The target was an immunoglobulin V-set domain-containing protein from Toxicofera.

Target sequence: MGLTADVSLAVATCLLSAEALRIVANPPNPRVGQSVSFSLQDFDYPYICFWSRGNKFNKGSMIFQVEAGRLVRTGGGFTGREHLGKDCAITINNLQASDSIDYNVIILDGKPFLNQRWRDTLIRLHVASEYQKDGSS

Starting nanobody, numbered sequentially along the chain: QVQLVESGGGLVQAGGSLRLSCVVSGSISSSFFYGWYRQAPGKQRELVAAIFGSGTINYVDSVKGRFTISKDNAKKTVYLQMNSLKPEDTADYFCNLAFESDGFSIVWGQGTQVTVSS

All structures and outcomes here were computed rather than measured, so the effects are plausible but untested predictions.

The first variant changed the binder's glycine 53 and serine 54, both in CDR2, to asparagine, and was predicted to bind more weakly. The original pair had hydrogen-bonded to the target's Glu67 through both backbones and the serine side chain. Those bonds disappeared, leaving Asn53 grazing the target's Gln65 and Arg73, and Asn54 resting on its Val72. Loose contacts were probably a poor trade for well-placed hydrogen bonds, and the starting design remained the running best.

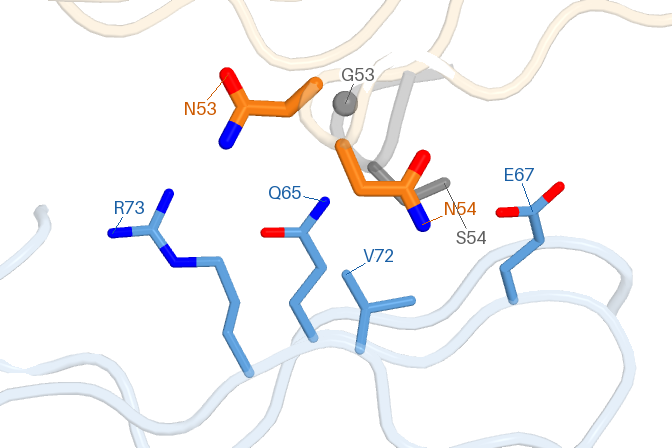
Glycine 53 and serine 54 to asparagine near the target's Gln65, Glu67, Val72 and Arg73, with old side chains gray, new ones orange and target residues blue. Only one of the repeated predictions is pictured each time, with dashes for its possible hydrogen bonds; some don't hold up in repeat predictions, and the text doesn't count them.

Mutating phenylalanine 104 to tryptophan in CDR3 decreased predicted affinity. The phenylalanine had packed against a hydrophobic patch formed by the target's Phe50, Phe57, Ile106 and Trp118. Tryptophan reached the target's Asp120 but lost Phe50, while the binder's Glu100 let go of the target's Lys59. The larger ring may have shifted the loop, and it was not kept.

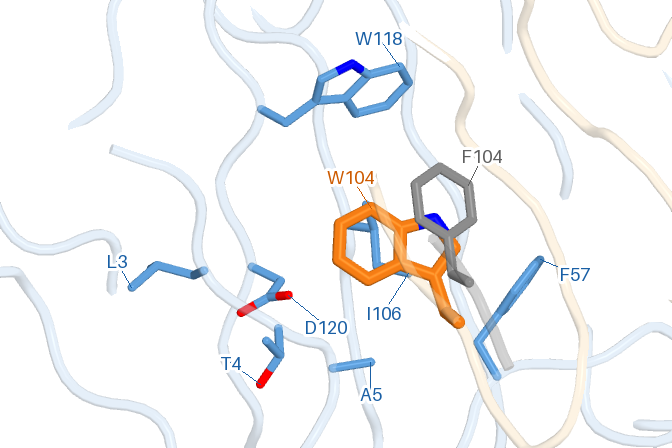
Phenylalanine 104 to tryptophan beside the target's Phe57, Ile106, Trp118 and Asp120.

Glycine 53 to phenylalanine, together with asparagine 58 to glutamine, left predicted affinity about the same. Phe53 gave up the backbone hydrogen bond to the target's Glu67 but lay against its Gln65, Val72 and Arg73, so new packing may have offset the loss. Gln58, also in CDR2, preserved the hydrogen bond to the target's Tyr47 and the contact with its Phe113. Neither mutation was carried forward.

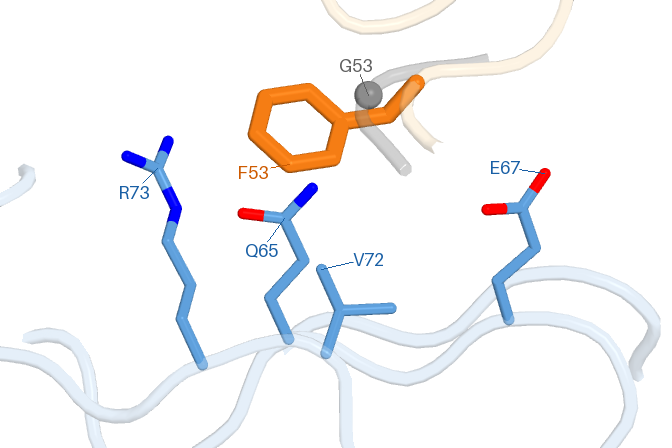
Glycine 53 to phenylalanine with the target's Gln65, Glu67, Val72 and Arg73.

In CDR1, phenylalanine 32 to leucine was computed to be favorable. Both side chains packed against the target's Phe50 and Phe57. Elsewhere, the binder's Leu47 gained a backbone hydrogen bond with the target's Phe113 and its Ser54 met the target's Val72, although its Phe104 lost touch with Phe50. Leucine perhaps let the nanobody settle differently while still covering the aromatic patch. This variant became the running best.

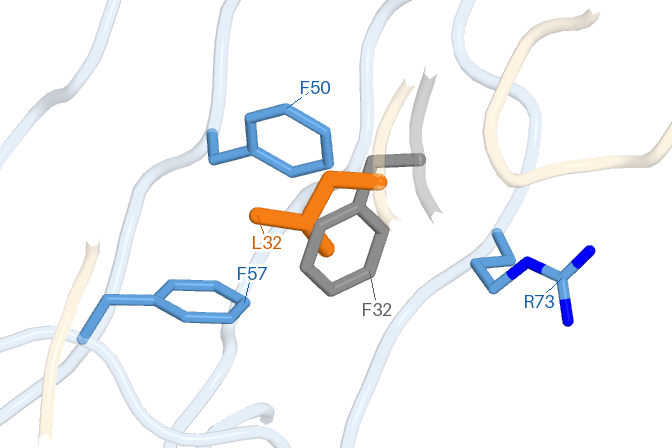
Phenylalanine 32 to leucine near the target's Phe50 and Phe57.

A variant combining phenylalanine 99 to tyrosine with serine 105 to glycine was predicted to bind more tightly. Neither CDR3 position made a steady contact with the target, before or after. However, the binder's framework residues Tyr37 and Arg45 gained hydrogen bonds to the target's Gln116, and its Phe104 returned to the target's Phe50. An indirect effect on loop shape was plausible, though it could not be assigned to either mutation. Both joined the running best.

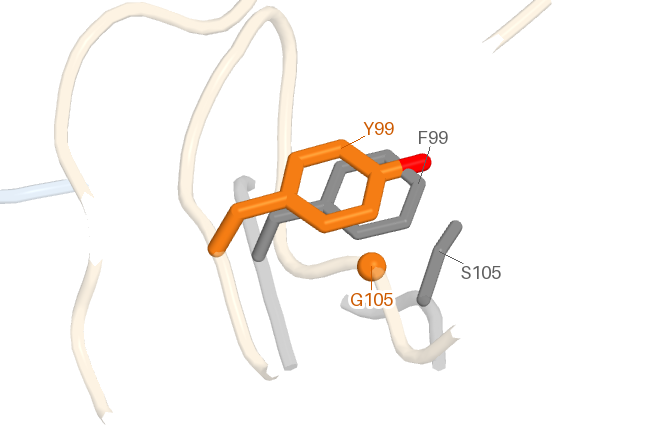
Phenylalanine 99 to tyrosine and serine 105 to glycine, with no target residue close enough to be drawn.

Changing phenylalanine 52 to glycine and aspartate 102 to isoleucine sharply decreased predicted affinity. In CDR2, Phe52 had packed against the target's Tyr47, Ile48 and Glu67, whereas glycine only brushed Glu67. In CDR3, Asp102 had formed a salt bridge with the target's Lys56, which an uncharged isoleucine could not replace. Either loss could have been costly, and the pair was discarded.

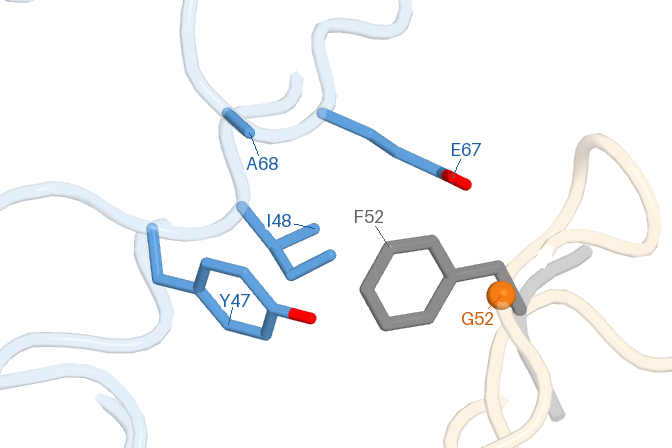
Phenylalanine 52 to glycine beside the target's Tyr47, Ile48 and Glu67.

Glycine 53 to threonine, on its own, was expected to hurt binding. Threonine hydrogen-bonded to the target's Gln65, but the backbones of binder residues 53 and 54 both lost their bonds to its Glu67, and Ser54 left its Val72. Glycine can adopt backbone angles that branched residues resist, which may have suited this turn, and threonine lacked the broad packing that phenylalanine had offered in exchange. Glycine stayed.

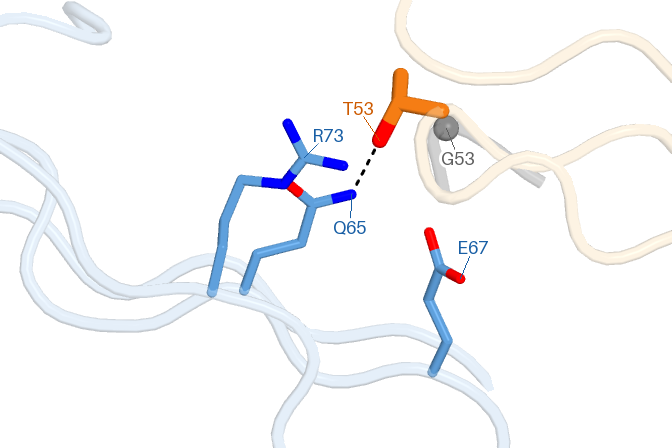
Glycine 53 to threonine near the target's Gln65, Glu67 and Arg73.

With alanine 98 mutated to tryptophan in CDR3, the nanobody was predicted to bind far more weakly. Alanine's methyl group had sat against the target's Trp118. The variant could not be placed confidently on the target, so its contacts were unknown, but the site probably lacked room for a double ring. Alanine was retained.

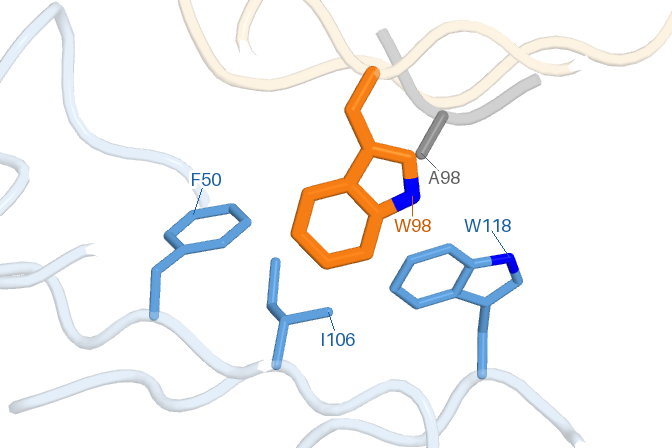
Alanine 98 to tryptophan with the target's Phe50, Ile106 and Trp118.

Two CDR1 mutations, serine 30 to leucine and leucine 32 to glutamine, were together computed to be strongly unfavorable. Position 30 merely traded a glancing contact with the target's Lys59 for one with its Arg73. Gln32 kept the target's Phe50 but lost its Phe57. A polar amide probably suited these rings poorly, although its effect was not tested separately. The running best was unchanged.

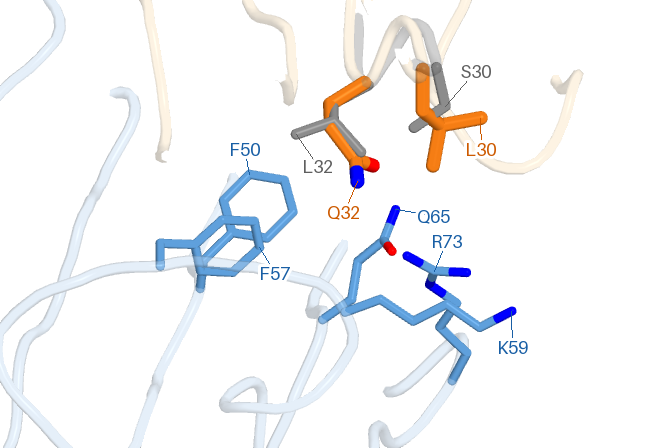
Serine 30 to leucine and leucine 32 to glutamine near the target's Phe50, Phe57, Lys59 and Arg73.

Alanine 98 to tyrosine caused a large decrease in predicted affinity. As with tryptophan, a snug contact with the target's Trp118 gave way to a complex with no reliable arrangement. Stacking one aromatic ring on another requires space, which this position apparently did not have, so the mutation was dropped.

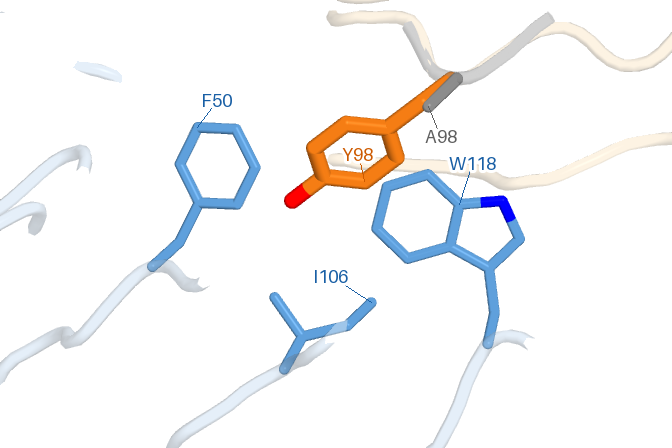
Alanine 98 to tyrosine with the target's Phe50, Ile106 and Trp118.

Predicted affinity increased when leucine 32 to tyrosine was paired with phenylalanine 52 to leucine. Tyr32 kept the target's Phe50 and Phe57 and extended to its Gln65, a sensible fit for a ring with a polar tip. Leu52 retained the target's Tyr47 and Glu67 while releasing its Ile48, and the binder's Glu46 gained contact with the target's Leu114. The individual contributions were unresolved, and both mutations entered the running best.

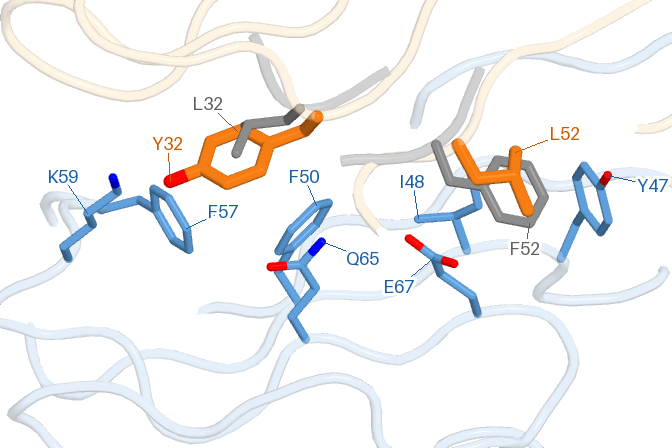
Leucine 32 to tyrosine and phenylalanine 52 to leucine among the target's Tyr47, Ile48, Phe50, Phe57, Gln65 and Glu67.

The variant with leucine 52 to isoleucine and asparagine 96 to serine was predicted to bind more weakly. Ile52 regained the target's Ile48, but the shorter Ser96 in CDR3 lost asparagine's hydrogen bond to the target's Trp118. The binder's Tyr37 also detached from the target's Gln116. These polar losses may have outweighed the added packing, and neither mutation was kept.

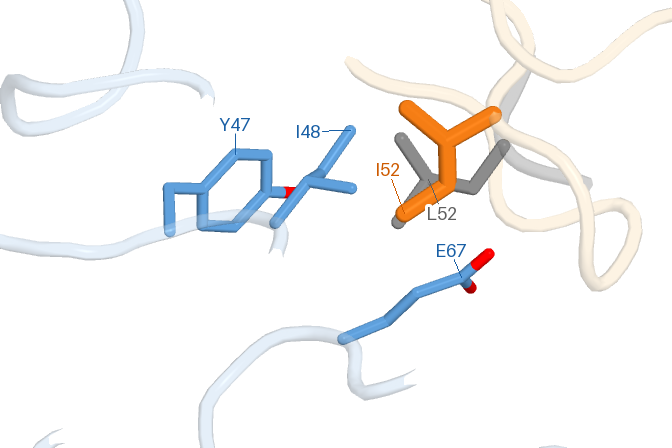
Leucine 52 to isoleucine beside the target's Tyr47, Ile48 and Glu67.

Tyrosine 34 to lysine in CDR1, with tyrosine 99 back to phenylalanine, was computed to be roughly neutral. Neither position touched the target steadily in either form, and no other contacts changed. The hydroxyl of the binder's Tyr99 therefore seemed dispensable, at least in this combination. The running best stood.

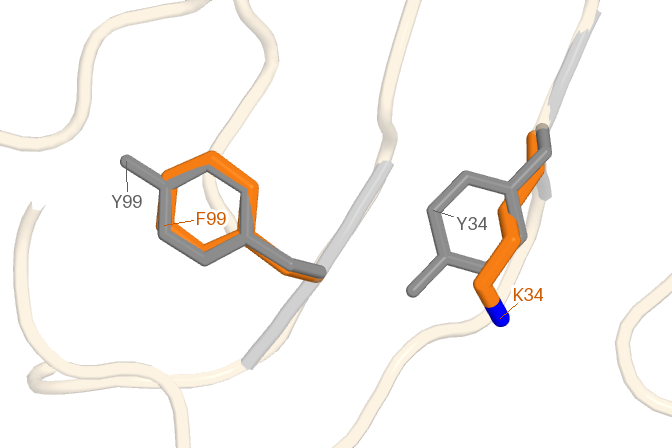
Tyrosine 34 to lysine and tyrosine 99 to phenylalanine, with no target residue near enough to be shown.

Mutating tyrosine 32 to isoleucine and threonine 56 to tyrosine was expected to hurt binding considerably. Ile32 still met the target's Phe50 and Phe57 but no longer its Gln65, while position 56 in CDR2 only skimmed its Glu67 either way. Farther off, the binder's Tyr37 and Gln44 lost the target's Gln116 and Asn115, respectively. Since leucine had served at position 32 without reaching Gln65, the local contacts did not explain so large a drop. The variant was set aside.

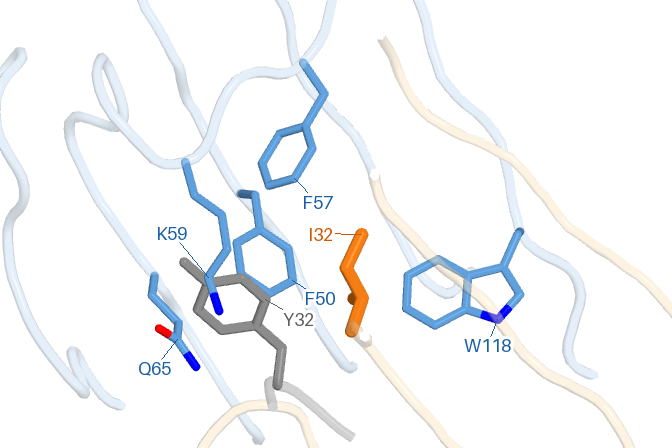
Tyrosine 32 to isoleucine near the target's Phe50, Phe57 and Gln65.

Predicted affinity hardly moved with threonine 56 to serine and glycine 103 to glutamine. Ser56 lost a marginal contact with the target's Glu67, and Gln103 in CDR3 packed against its Lys56, where glycine had only grazed its Phe57. Additional contacts appeared, including one between the binder's Tyr32 and the target's Met62, but more contacts did not amount to a predicted gain. Neither mutation was adopted.

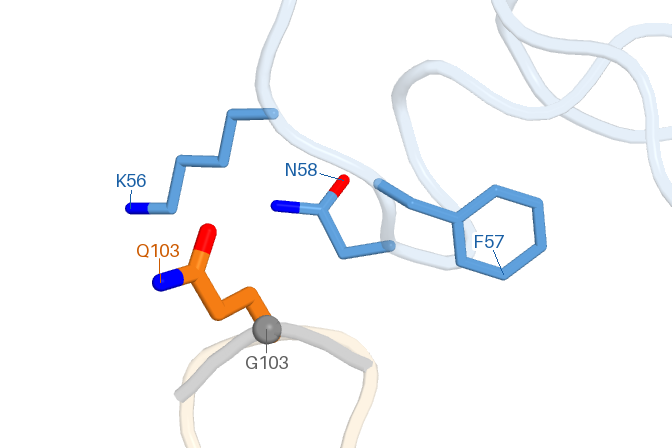
Glycine 103 to glutamine with the target's Lys56, Phe57 and Asn58.

Serine 54 to asparagine plus alanine 98 to proline was computed to be highly unfavorable. Serine had hydrogen-bonded to the target's Glu67 and touched its Val72, while alanine had rested on its Trp118. No dependable binding geometry emerged for the variant. Proline may have distorted the CDR3 backbone, but Asn54 had also appeared in an earlier variant predicted to bind more weakly, so the cause was uncertain. Both were rejected.

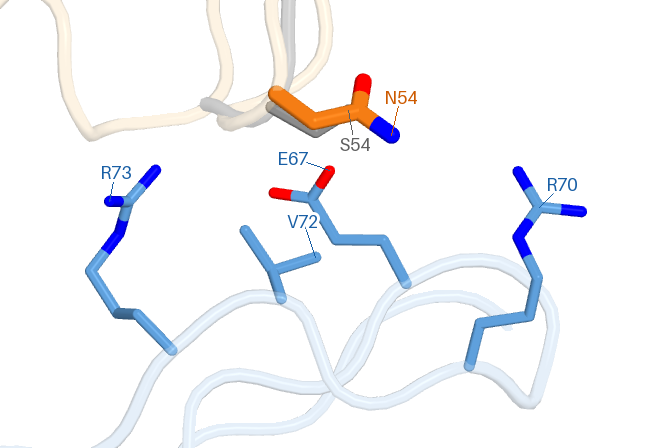
Serine 54 to asparagine near the target's Glu67, Arg70, Val72 and Arg73.

A variant carrying phenylalanine 33 to arginine and alanine 98 to arginine was predicted to bind much more weakly. Phe33 in CDR1 had packed against the target's Ile48, Leu108 and Trp118, the last shared with the binder's Ala98. The new complex was too uncertain to interpret, but burying two long, charged side chains against this hydrophobic surface was probably costly. The running best was retained.

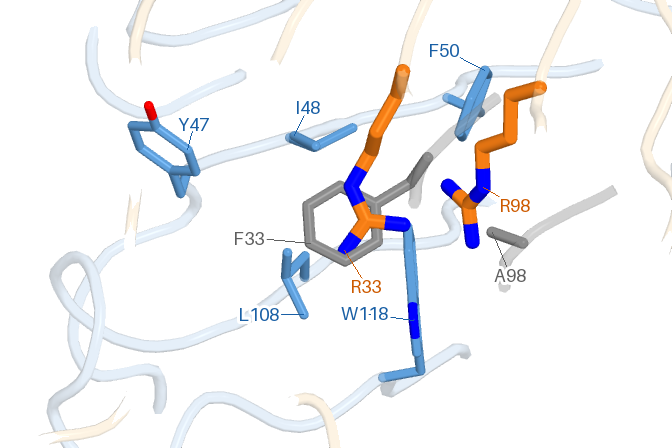
Phenylalanine 33 and alanine 98 to arginine beside the target's Ile48, Phe50, Leu108 and Trp118.

Leucine 52 to methionine with glycine 103 to valine made little difference to predicted affinity. Met52 added the target's Ile48 to the existing contacts with its Tyr47 and Glu67. Val103 packed against the target's Lys56, but the binder's Asp102 lost its salt bridge to that lysine. Gains and losses may have cancelled, and the mutations were not carried forward.

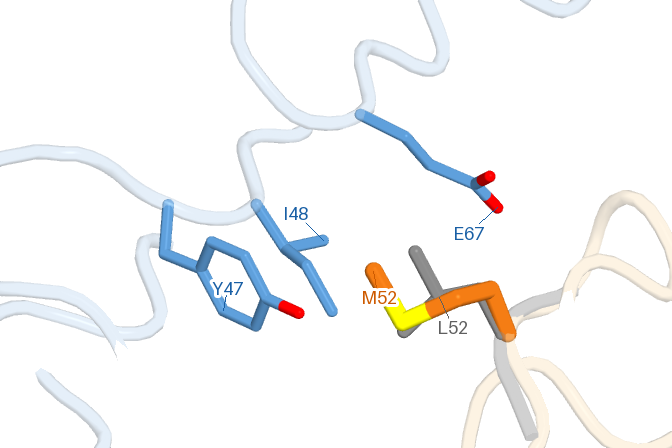
Leucine 52 to methionine with the target's Tyr47, Ile48 and Glu67.

The best design overall differed from the start by phenylalanine 32 to tyrosine, phenylalanine 52 to leucine, phenylalanine 99 to tyrosine and serine 105 to glycine. It was predicted to bind far more tightly than the starting nanobody, with a confidently modelled interface.

Final sequence: QVQLVESGGGLVQAGGSLRLSCVVSGSISSSYFYGWYRQAPGKQRELVAAILGSGTINYVDSVKGRFTISKDNAKKTVYLQMNSLKPEDTADYFCNLAYESDGFGIVWGQGTQVTVSS

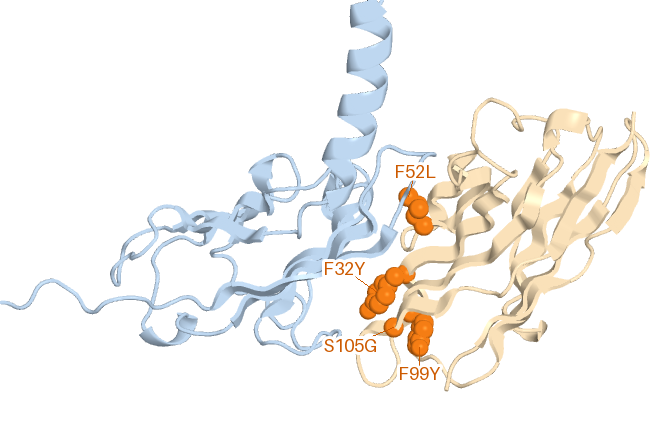
The whole final complex, with the target pale blue, the binder pale orange and the side chains that differ from the start as orange spheres.

Taken together, the predictions favored well-fitted hydrophobic cover over the target's Ile48, Phe50, Phe57, Ile106, Leu108 and Trp118. On the binder, this meant tyrosine or leucine at 32, phenylalanine at 33 and 104, and a small alanine at 98, with Ile106 also resting on the target's Trp118. Binder position 52 suited a sizeable hydrophobic side chain, such as leucine or methionine, against the target's Tyr47.

Around that core, the predictions favored keeping the binder's Gly53 and Ser54 bonded to the target's Glu67, Asn58 to its Tyr47, Asn96 to its Trp118 and Asp102 to its Lys56. The framework mattered too, with the binder's Tyr37 and residues 44 to 47 holding the target's loop from Phe113 to Gln116. The predictions argued against bulk at binder position 98, a larger ring at 104 and threonine at 53. Less certainly, because these came in pairs, they also argued against glutamine or isoleucine at 32, glycine at 52, asparagine at 54 and charged side chains pointing into the hydrophobic core.